Designing a Minibinder for a Hyphomicrobiales Protein-Tyrosine-Phosphatase

A leucine juts from a helix of our target, a protein-tyrosine-phosphatase from Hyphomicrobiales, offering a greasy foothold among charged neighbours. Against this site we have a helical minibinder of 80 residues. Every structure and every effect on binding here is computed, not measured.

The target sequence: MFDRSVLFVGAEGVGLGMLAEALALDCARNAAGPMPLRVYSATTSDAANSDPVMLRAMQRLKLDTSGLSLKPLALYAFAGAPRIDHVVLLGAKLPTATKLALGEGVDVRHWDITPPTATDNSDAPGTRYLDFLRLAEELGGPVKDLVAELTAMDAVADNPFANSA

The starting binder: SLRRVVDVLERIAARLPDSILGEEARDLIAQAKQIIESGSSREELIDILSQIYVALKKMGFDPELVAELKRRIDELKAEQ

In silico complex, binder last:
């Protein structure tokens, strides 16, 4: 079975790709059967620590974070890495070397997002937390639509080595 | 007075959208009302009201109600 695969890439070291990954997996939990889509995430930073404010927002939204971690983008360029068919850049850039390693046929999409504030101030408490809630709301529709699109692509499987007539 | 705060919060709650930020604002309003009813600290109330204000601004909520909430927050800050 050749499920399509999608990689969400965040530019900020706090893991916006992981938020999108969780939203996509949440679509699978609401489906009547297994979703024929493999979902991954990465960050462009070398340091891959989960943001506790983002994790709190994800918990508030009852998104499953078990088994999720921030992964460096370079992980997907090594031999033995999973095949990636679609890349979604969440305010991030895809380095040319990584695109070449993923293959010429990889579909790359750019989603325009407003990043969360770096720090709160005393007159606007909780702004970073509310920014992650806003981002989950803004990403929810596009992620759901993407999952539906890519799942429909899996229904028309392309097998270049079919031996039947 | 705190009655004016409750009044504006109830008017806000009646018009909140069915959205992630709308549900968070509803939860924050419930927390603010609990703080008022229990007689908890003014500092805690100001903090929660300020979070409601930020949420309303992020959702592009009715600017007249947003401004009224801001005025109530500023009055509470000035009262010490």
């Amino acid at each position: 079975m050749f499920d399509r695969s999608v990689l969400f890439v965040g530019a900020e070291g706090v893991g916006l790709g992981m938020l999108a990954e969780a939203l996509a997996l949440d679509c699978a939990r609401n489906a009547a059967g297994p979703m024929p889509l493999r979902v991954y995430s990465a960050t462009t930073s070398d340091a891959a620590n989960s943001d506790p404010v983002m994790l709190r927002a994800m918990q508030r939204l009852k998104l499953d974070t078990s088994g999720l971690s921030l992964k460096p983008l370079a992980l997907y360029a090594f031999a033995g890495a999973p095949r990636i068919d679609h890349v979604v850049l969440l305010g991030a850039k895809l380095p040319t070397a990584t695109k070449l390693a993923l293959g010429e046929g990889v579909d790359v999409r750019h989603w325009d997002i407003t990043p969360p504030t770096a720090t709160d101030n005393s007159d606007a408490p909780g702004t970073r937390y509310l920014d992650f809630l806003r981002l989950a709301e803004e990403l929810g529709g596009p992620v759901k639509d993407l999952v539906a699109e890519l799942t429909a692509m899996d229904a028309v499987a392309d097998n270049p080595f079919a031996n039947s007539a | 007075s705190l009655r004016r705060v409750v009044d504006v919060l109830e008017r806000i709650a009646a018009r909140l959208p069915d959205s992630i930020l709308g549900e968070e604002a509803r939860d924050l309003i419930a927390q603010a009302k609990q703080i008022i009813e229990s007689g908890s600290s003014r500092e805690e109330l100001i903090d929660i009201l300020s979070q409601i204000y930020v949420a309303l601004k992020k959702m592009g909520f009715d600017p007249e109600l947003v401004a009224e909430l801001k005025r109530r927050i500023d009055e509470l800050k000035a009262e010490q």

That leucine is the target's Leu130. The binder's third helix lies across it and the nearby loop, which carries Pro125. The second helix meets target Leu61, Leu133 and Ala136, along with the charged Arg60, Arg134 and Glu137. Each design edits the current lead, initially the starting binder, and is compared with it. Edited residues always belong to the binder.

1. We begin with Glu23 to Leu and Glu24 to Met in the second helix, and Lys58 to Phe in the third. The design scores far below the current lead, and the model cannot place it confidently. Glu23 only grazes the target, but Glu24 pairs with target Arg60 and Lys58 with target Asp131. Removing two salt bridges together may be costly, though the edits cannot be separated.

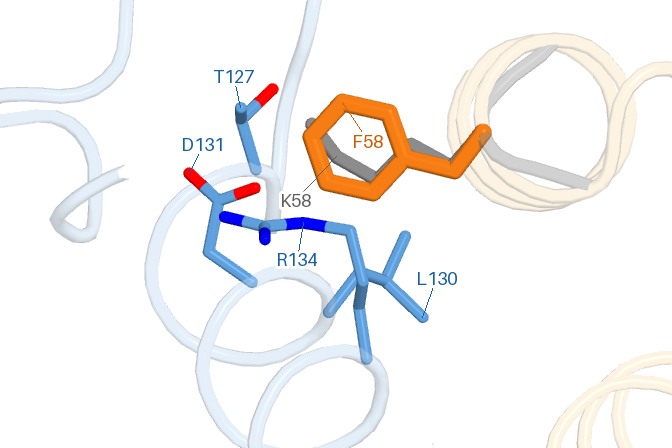
Lys58 to Phe, overlaid on the earlier pose near target Thr127, Leu130, Asp131 and Arg134, with the old side chain gray, the new one orange and target residues blue. Each close-up shows one of several predicted models, with close polar atoms joined by dashes; the discussion ignores those that don't recur across predictions.

2. Next come Leu21 to Phe in the second helix, Asp47 to Trp in the third and Lys77 to Arg in the fourth. By the model, binding is far less likely, and no reliable pose emerges. In the lead, these positions meet target Arg134, Pro125 and Asp123, respectively. Arginine preserves the positive charge, so the two bulky rings are the more natural suspects.

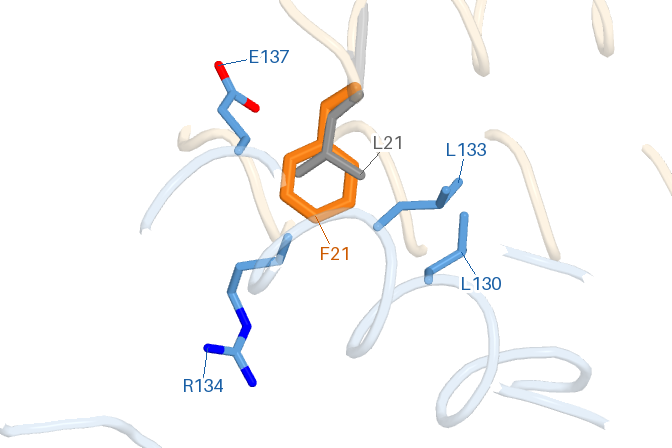
Leu21 to Phe, with target Leu130, Leu133, Arg134 and Glu137.

3. Now take Ile20 to Met, Gln51 to Leu and Val54 to Ile. This scores far below the lead. Met20 loses target Leu133, Leu51 moves from target Pro125 to Gly126 and Leu130, and Ile54 loses target Thr127. Binder Asp47 and Ser50 also leave the proline, and Leu21 drops its backbone hydrogen bond to target Glu137. The binder seems to shift, and new contacts with target Tyr129 do not compensate.

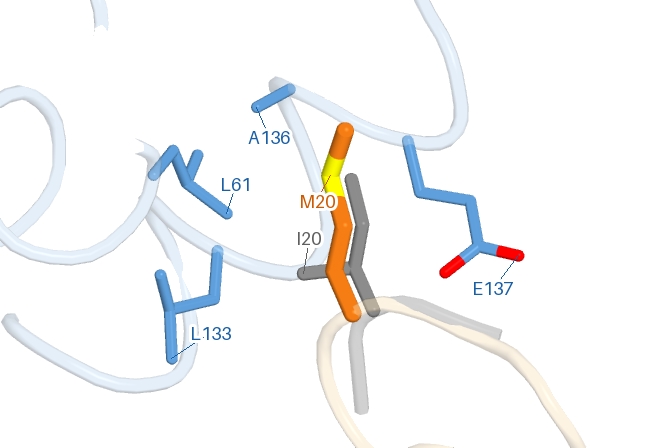
Ile20 to Met, with target Leu61, Leu133, Ala136 and Glu137.

4. Ser19 to Asn, in a binder loop, joins Asp47 to Trp and Lys77 to Arg. The model finds this design much less likely to bind. Yet Asn19 gains a hydrogen bond to target Glu137, Trp47 still rests on target Pro125, and Arg77 keeps the salt bridge to target Asp123. The contacts do not explain the drop.

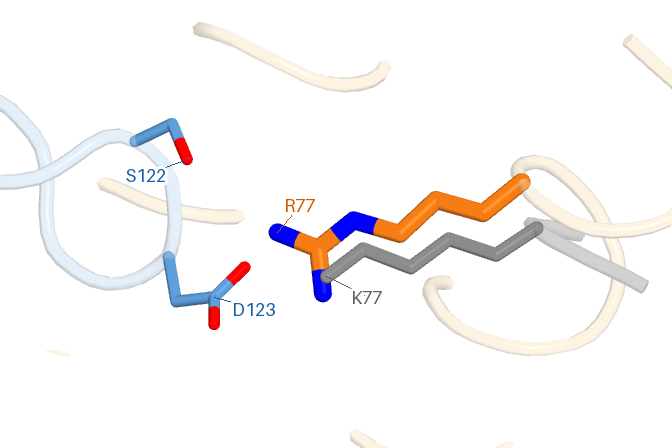
Lys77 to Arg, with target Ser122 and Asp123.

5. Here is Ser19 to Tyr alone, and it scores far below the lead. The serine just brushes target Glu137, whereas the tyrosine presses against it. Meanwhile, binder Ile20 loses target Ala136, and Leu21 loses its backbone hydrogen bond to Glu137. A larger residue here plausibly unsettles its neighbours.

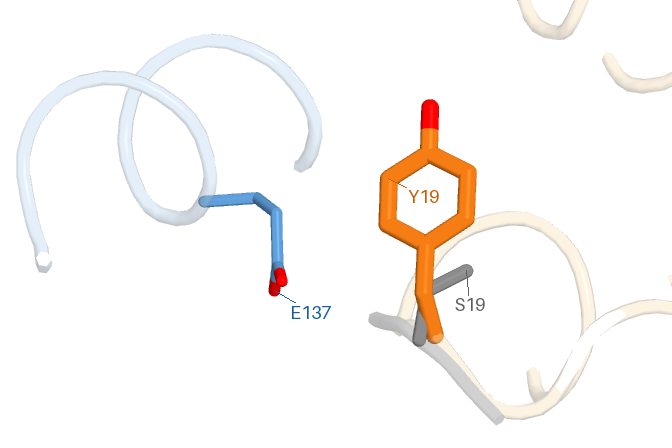
Ser19 to Tyr, beside target Glu137.

6. With Glu23 to Ala, Glu24 to Tyr and Asp47 to Glu, predicted binding becomes far less likely. Positions 23 and 47 keep similar contacts. Tyr24 spreads over target Arg60, Tyr129, Leu130 and Leu133, but a neutral ring cannot form the old salt bridge to Arg60. Binder Ile20 also loses target Ala136. Broader packing may be a poor trade for the charge pair.

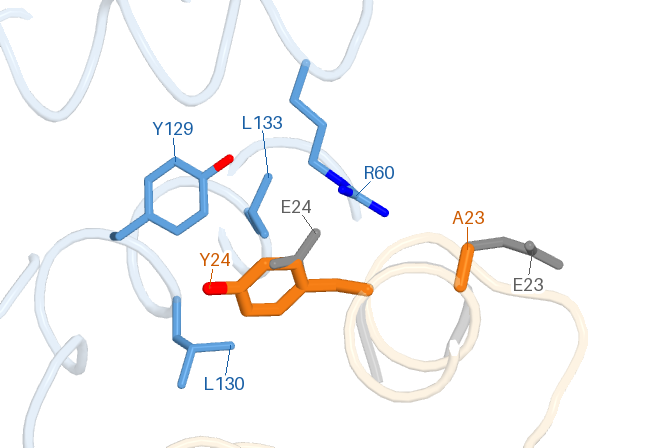
Glu24 to Tyr and Glu23 to Ala, with target Arg60, Tyr129, Leu130 and Leu133.

7. We try Asp27 to Leu in the second helix, with Ser50 to Ala and Ala55 to Gln in the third. The result scores far below the lead and has no trustworthy placement. Asp27 is the second acid paired with target Arg60, while Ser50 and Ala55 sit against target Pro125 and Leu130. Lost charge pairing or crowding at position 55 could each contribute.

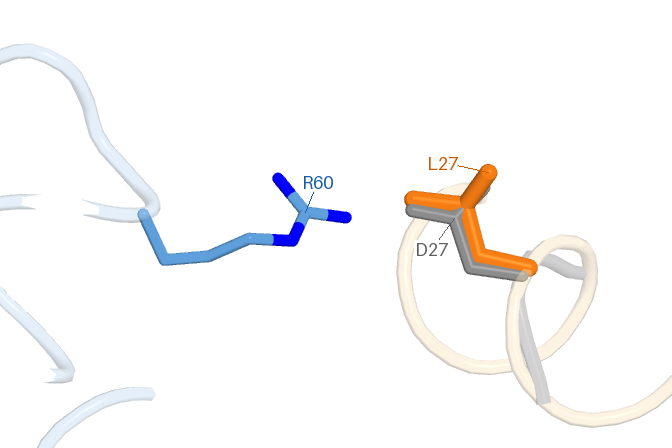
Asp27 to Leu, overlaid on the earlier pose beside target Arg60.

8. The next edit is Lys58 to Leu. It scores above the current lead and takes its place. The lysine touches target Thr127 and Leu130 and pairs with Asp131, but it also holds a positive charge near target Arg134. The leucine simply packs against Leu130. Relieving that repulsion while keeping a hydrophobic contact appears to be worth more than the salt bridge.

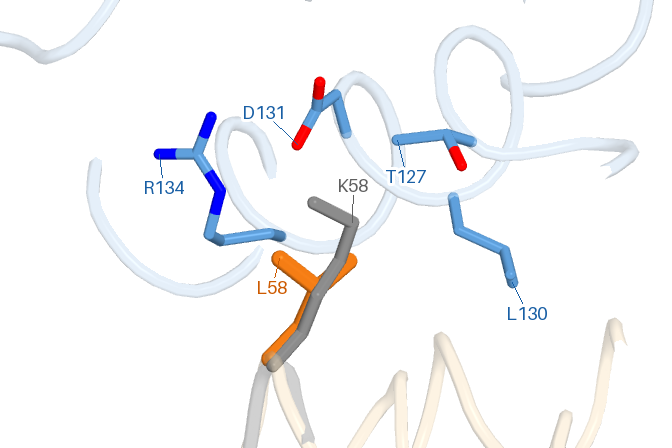
Lys58 to Leu, with target Thr127, Leu130, Asp131 and Arg134.

9. On that background we make Glu24 to Leu, Gln51 to Tyr and Leu58 to Tyr. By the model, this design is far less likely to bind. Tyr58 does add hydrogen bonds to target Asp131 and Arg134. But Leu24 cannot pair with target Arg60, binder residues 50 and 51 leave target Pro125, and Leu21 loses both target Arg134 and its backbone bond to Glu137. The scattered losses seem to outweigh the local gain.

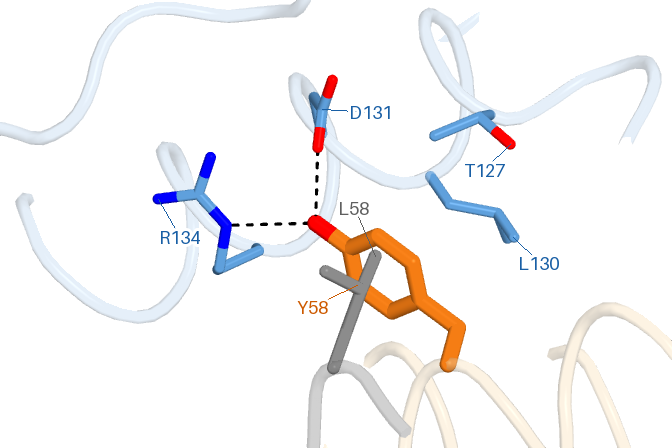
Leu58 to Tyr, with target Thr127, Leu130, Asp131 and Arg134.

10. Leu21 to Gln, by itself, scores far below the lead, and the model finds no convincing pose. The leucine lies against target Leu133 and Arg134, with its backbone bonded to Glu137. Glutamine has the same backbone, so the likely problem is a polar side chain where a snug hydrophobic one fits.

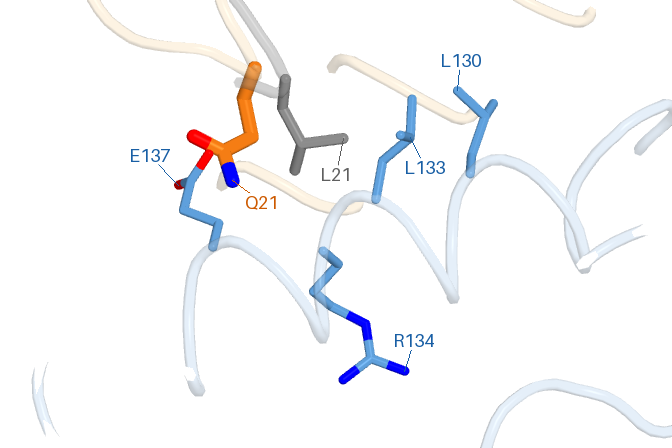
Leu21 to Gln, overlaid on the earlier pose near target Leu130, Leu133, Arg134 and Glu137.

11. Now combine Leu21 to Lys, Glu24 to Ile and Gln51 to Met. Binding is much less likely, by the model, and the placement is uncertain. Lys21 would put a positive charge beside target Arg134, and Ile24 removes a partner of target Arg60. Either could hurt, so we learn little about methionine at the position facing target Pro125.

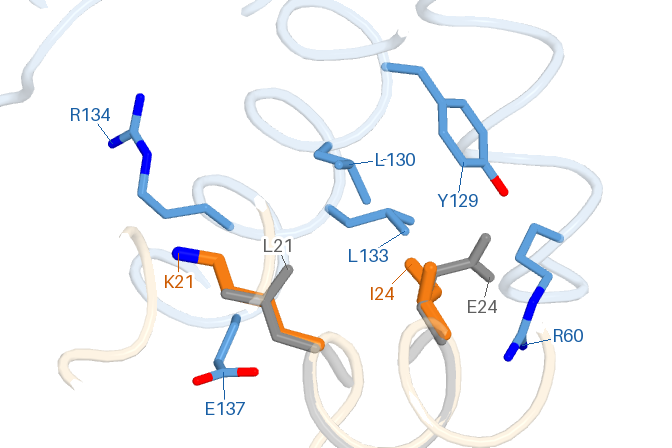
Glu24 to Ile and Leu21 to Lys, overlaid on the earlier pose near target Arg60, Leu133, Arg134 and Glu137.

12. Gln51 to Glu scores below the lead. The glutamine packs against target Pro125, while the glutamate only skims Pro125, Gly126 and Leu130. The two side chains are nearly the same size, which suggests that charge is unwelcome on this largely nonpolar patch.

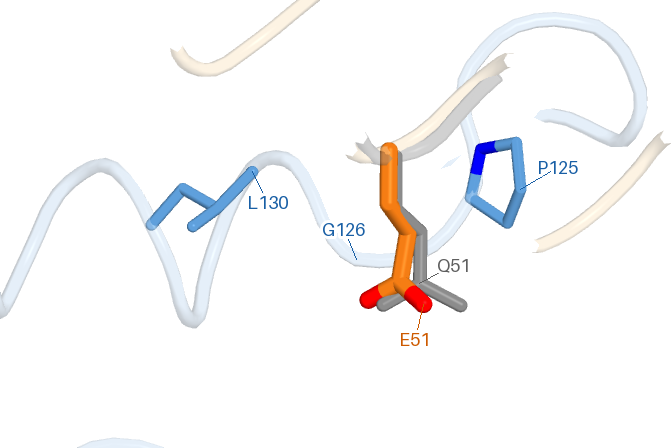
Gln51 to Glu, with target Pro125, Gly126 and Leu130.

13. Ala55 to Ile, in the third helix, leaves the design far less likely to bind, by the model. Both residues touch target Leu130, and binder Leu21 even gains packing against target Glu137, so the contacts give no clear reason. A branched side chain may be too bulky here, or less comfortable in the helix than alanine.

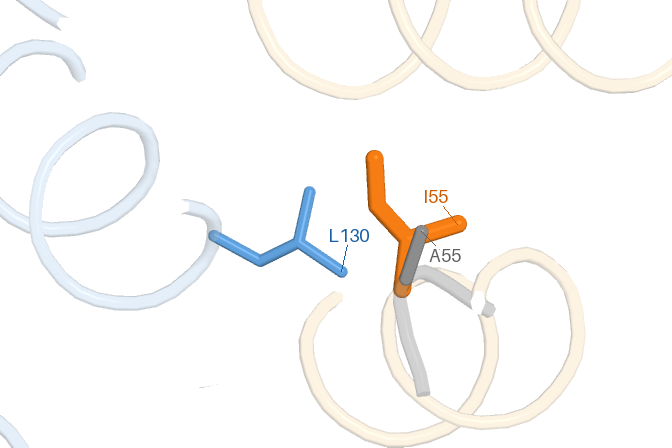
Ala55 to Ile, beside target Leu130.

14. Consider Glu23 to Asn, Gln51 to Met and Val54 to Thr. Together they score above the current lead, and all three carry forward. Asn23 still only grazes target Arg60. Met51 stays on target Pro125, where a flexible nonpolar chain should suit the ring. Thr54 keeps target Thr127 and Leu130 but gives up Ala124. In this design, binder Glu24 also reaches target Tyr129, and Leu58 reaches Arg134. No single edit can take the credit.

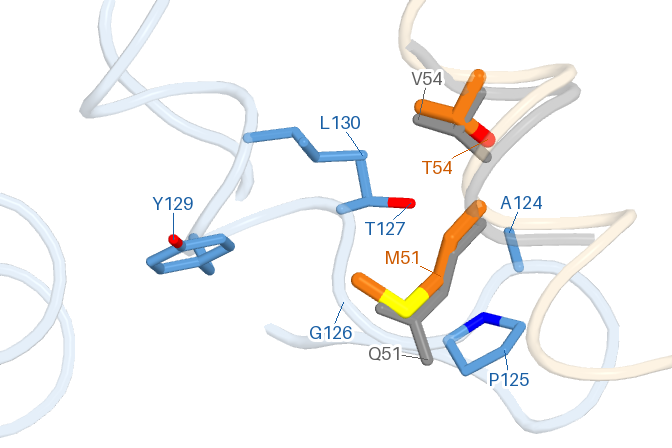
Val54 to Thr and Gln51 to Met, with target Ala124, Pro125, Thr127 and Leu130.

15. We return to Leu21 to Phe, this time alone. It scores far below the lead, with no dependable pose. Phenylalanine is hydrophobic like the leucine it replaces against target Leu133 and Arg134, so shape and size probably matter too. This edit may also have been enough to sink design 2.

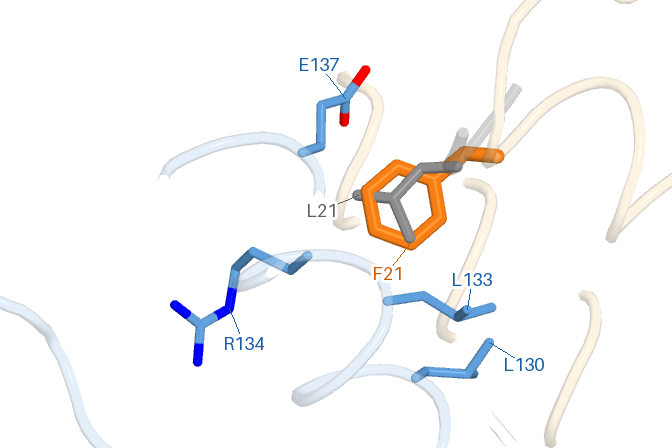
Leu21 to Phe, with target Leu130, Leu133, Arg134 and Glu137.

16. Ile20 to Phe, Glu24 to Met and Asp27 to Gln all fall in the second helix. The model rates binding far less likely and cannot settle on a placement. Target Arg60 loses both acidic partners, and a ring must fit where isoleucine nestles among target Leu61, Leu133 and Ala136. Either change could be responsible.

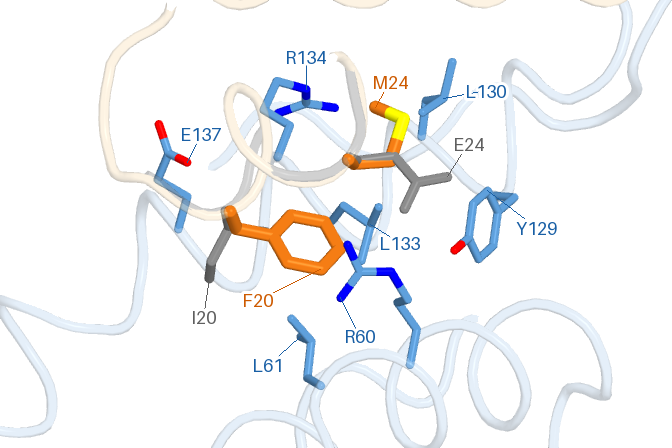
Ile20 to Phe and Glu24 to Met, overlaid on the earlier pose near target Arg60, Leu61, Tyr129 and Leu133.

17. With Glu24 to Arg, Met51 to Lys and Leu58 to Ile, the design scores far below the lead and has no credible pose. Arg24 would turn attraction to target Arg60 into repulsion, Lys51 would bring charge to target Pro125, and Ile58 would alter the fit against target Leu130 and Arg134. The charge reversal is an obvious suspect, but it is not tested alone.

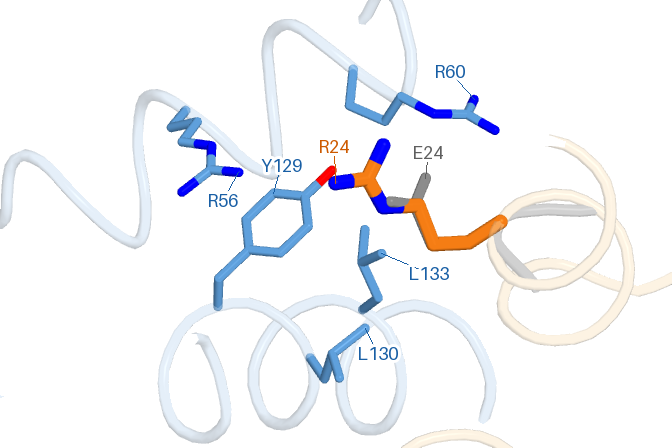
Glu24 to Arg, overlaid on the earlier pose near target Arg56, Arg60, Tyr129 and Leu133.

The best overall is design 14, which carries Glu23 to Asn, Gln51 to Met, Val54 to Thr and Lys58 to Leu. It scores above the starting binder, and its interface is predicted with confidence.

Its sequence: SLRRVVDVLERIAARLPDSILGNEARDLIAQAKQIIESGSSREELIDILSMIYTALKLMGFDPELVAELKRRIDELKAEQ

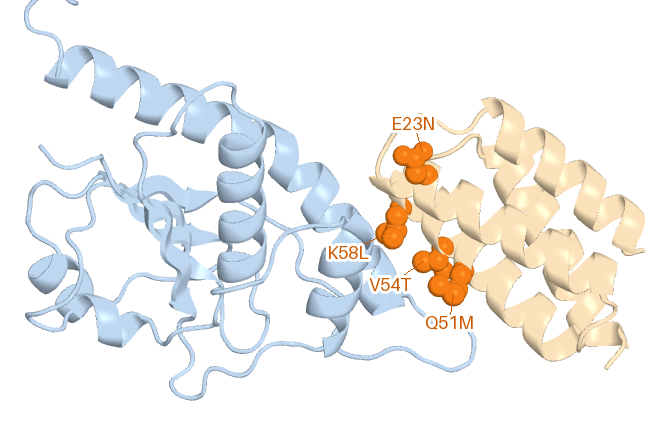
The final complex, with the target pale blue, the binder pale orange and the side chains that differ from the start as orange spheres.

So what does this target want? On the binder's second helix, the predictions favor medium-sized aliphatic residues, Ile20 and Leu21, against the target surface around Leu133, with their backbones bonded to Glu137. They also favor acids at 24 and 27 facing target Arg60, although those positions are only ever changed alongside others.

On the third helix, the predictions favor small Ala55 and uncharged Leu58 against target Leu130, with compact Thr54 alongside. A neutral, flexible residue at 51, such as methionine, covers target Pro125 together with Asp47 and Ser50. On the fourth helix, Lys77 pairs with target Asp123.

The model argues against extra bulk at binder positions 19, 21 and 55, a polar residue at 21, an acid at 51 and positive charge near target Arg134. Above all, it favors preserving the fit of both main helices, since extra contacts in one spot repeatedly come with a poorer prediction overall.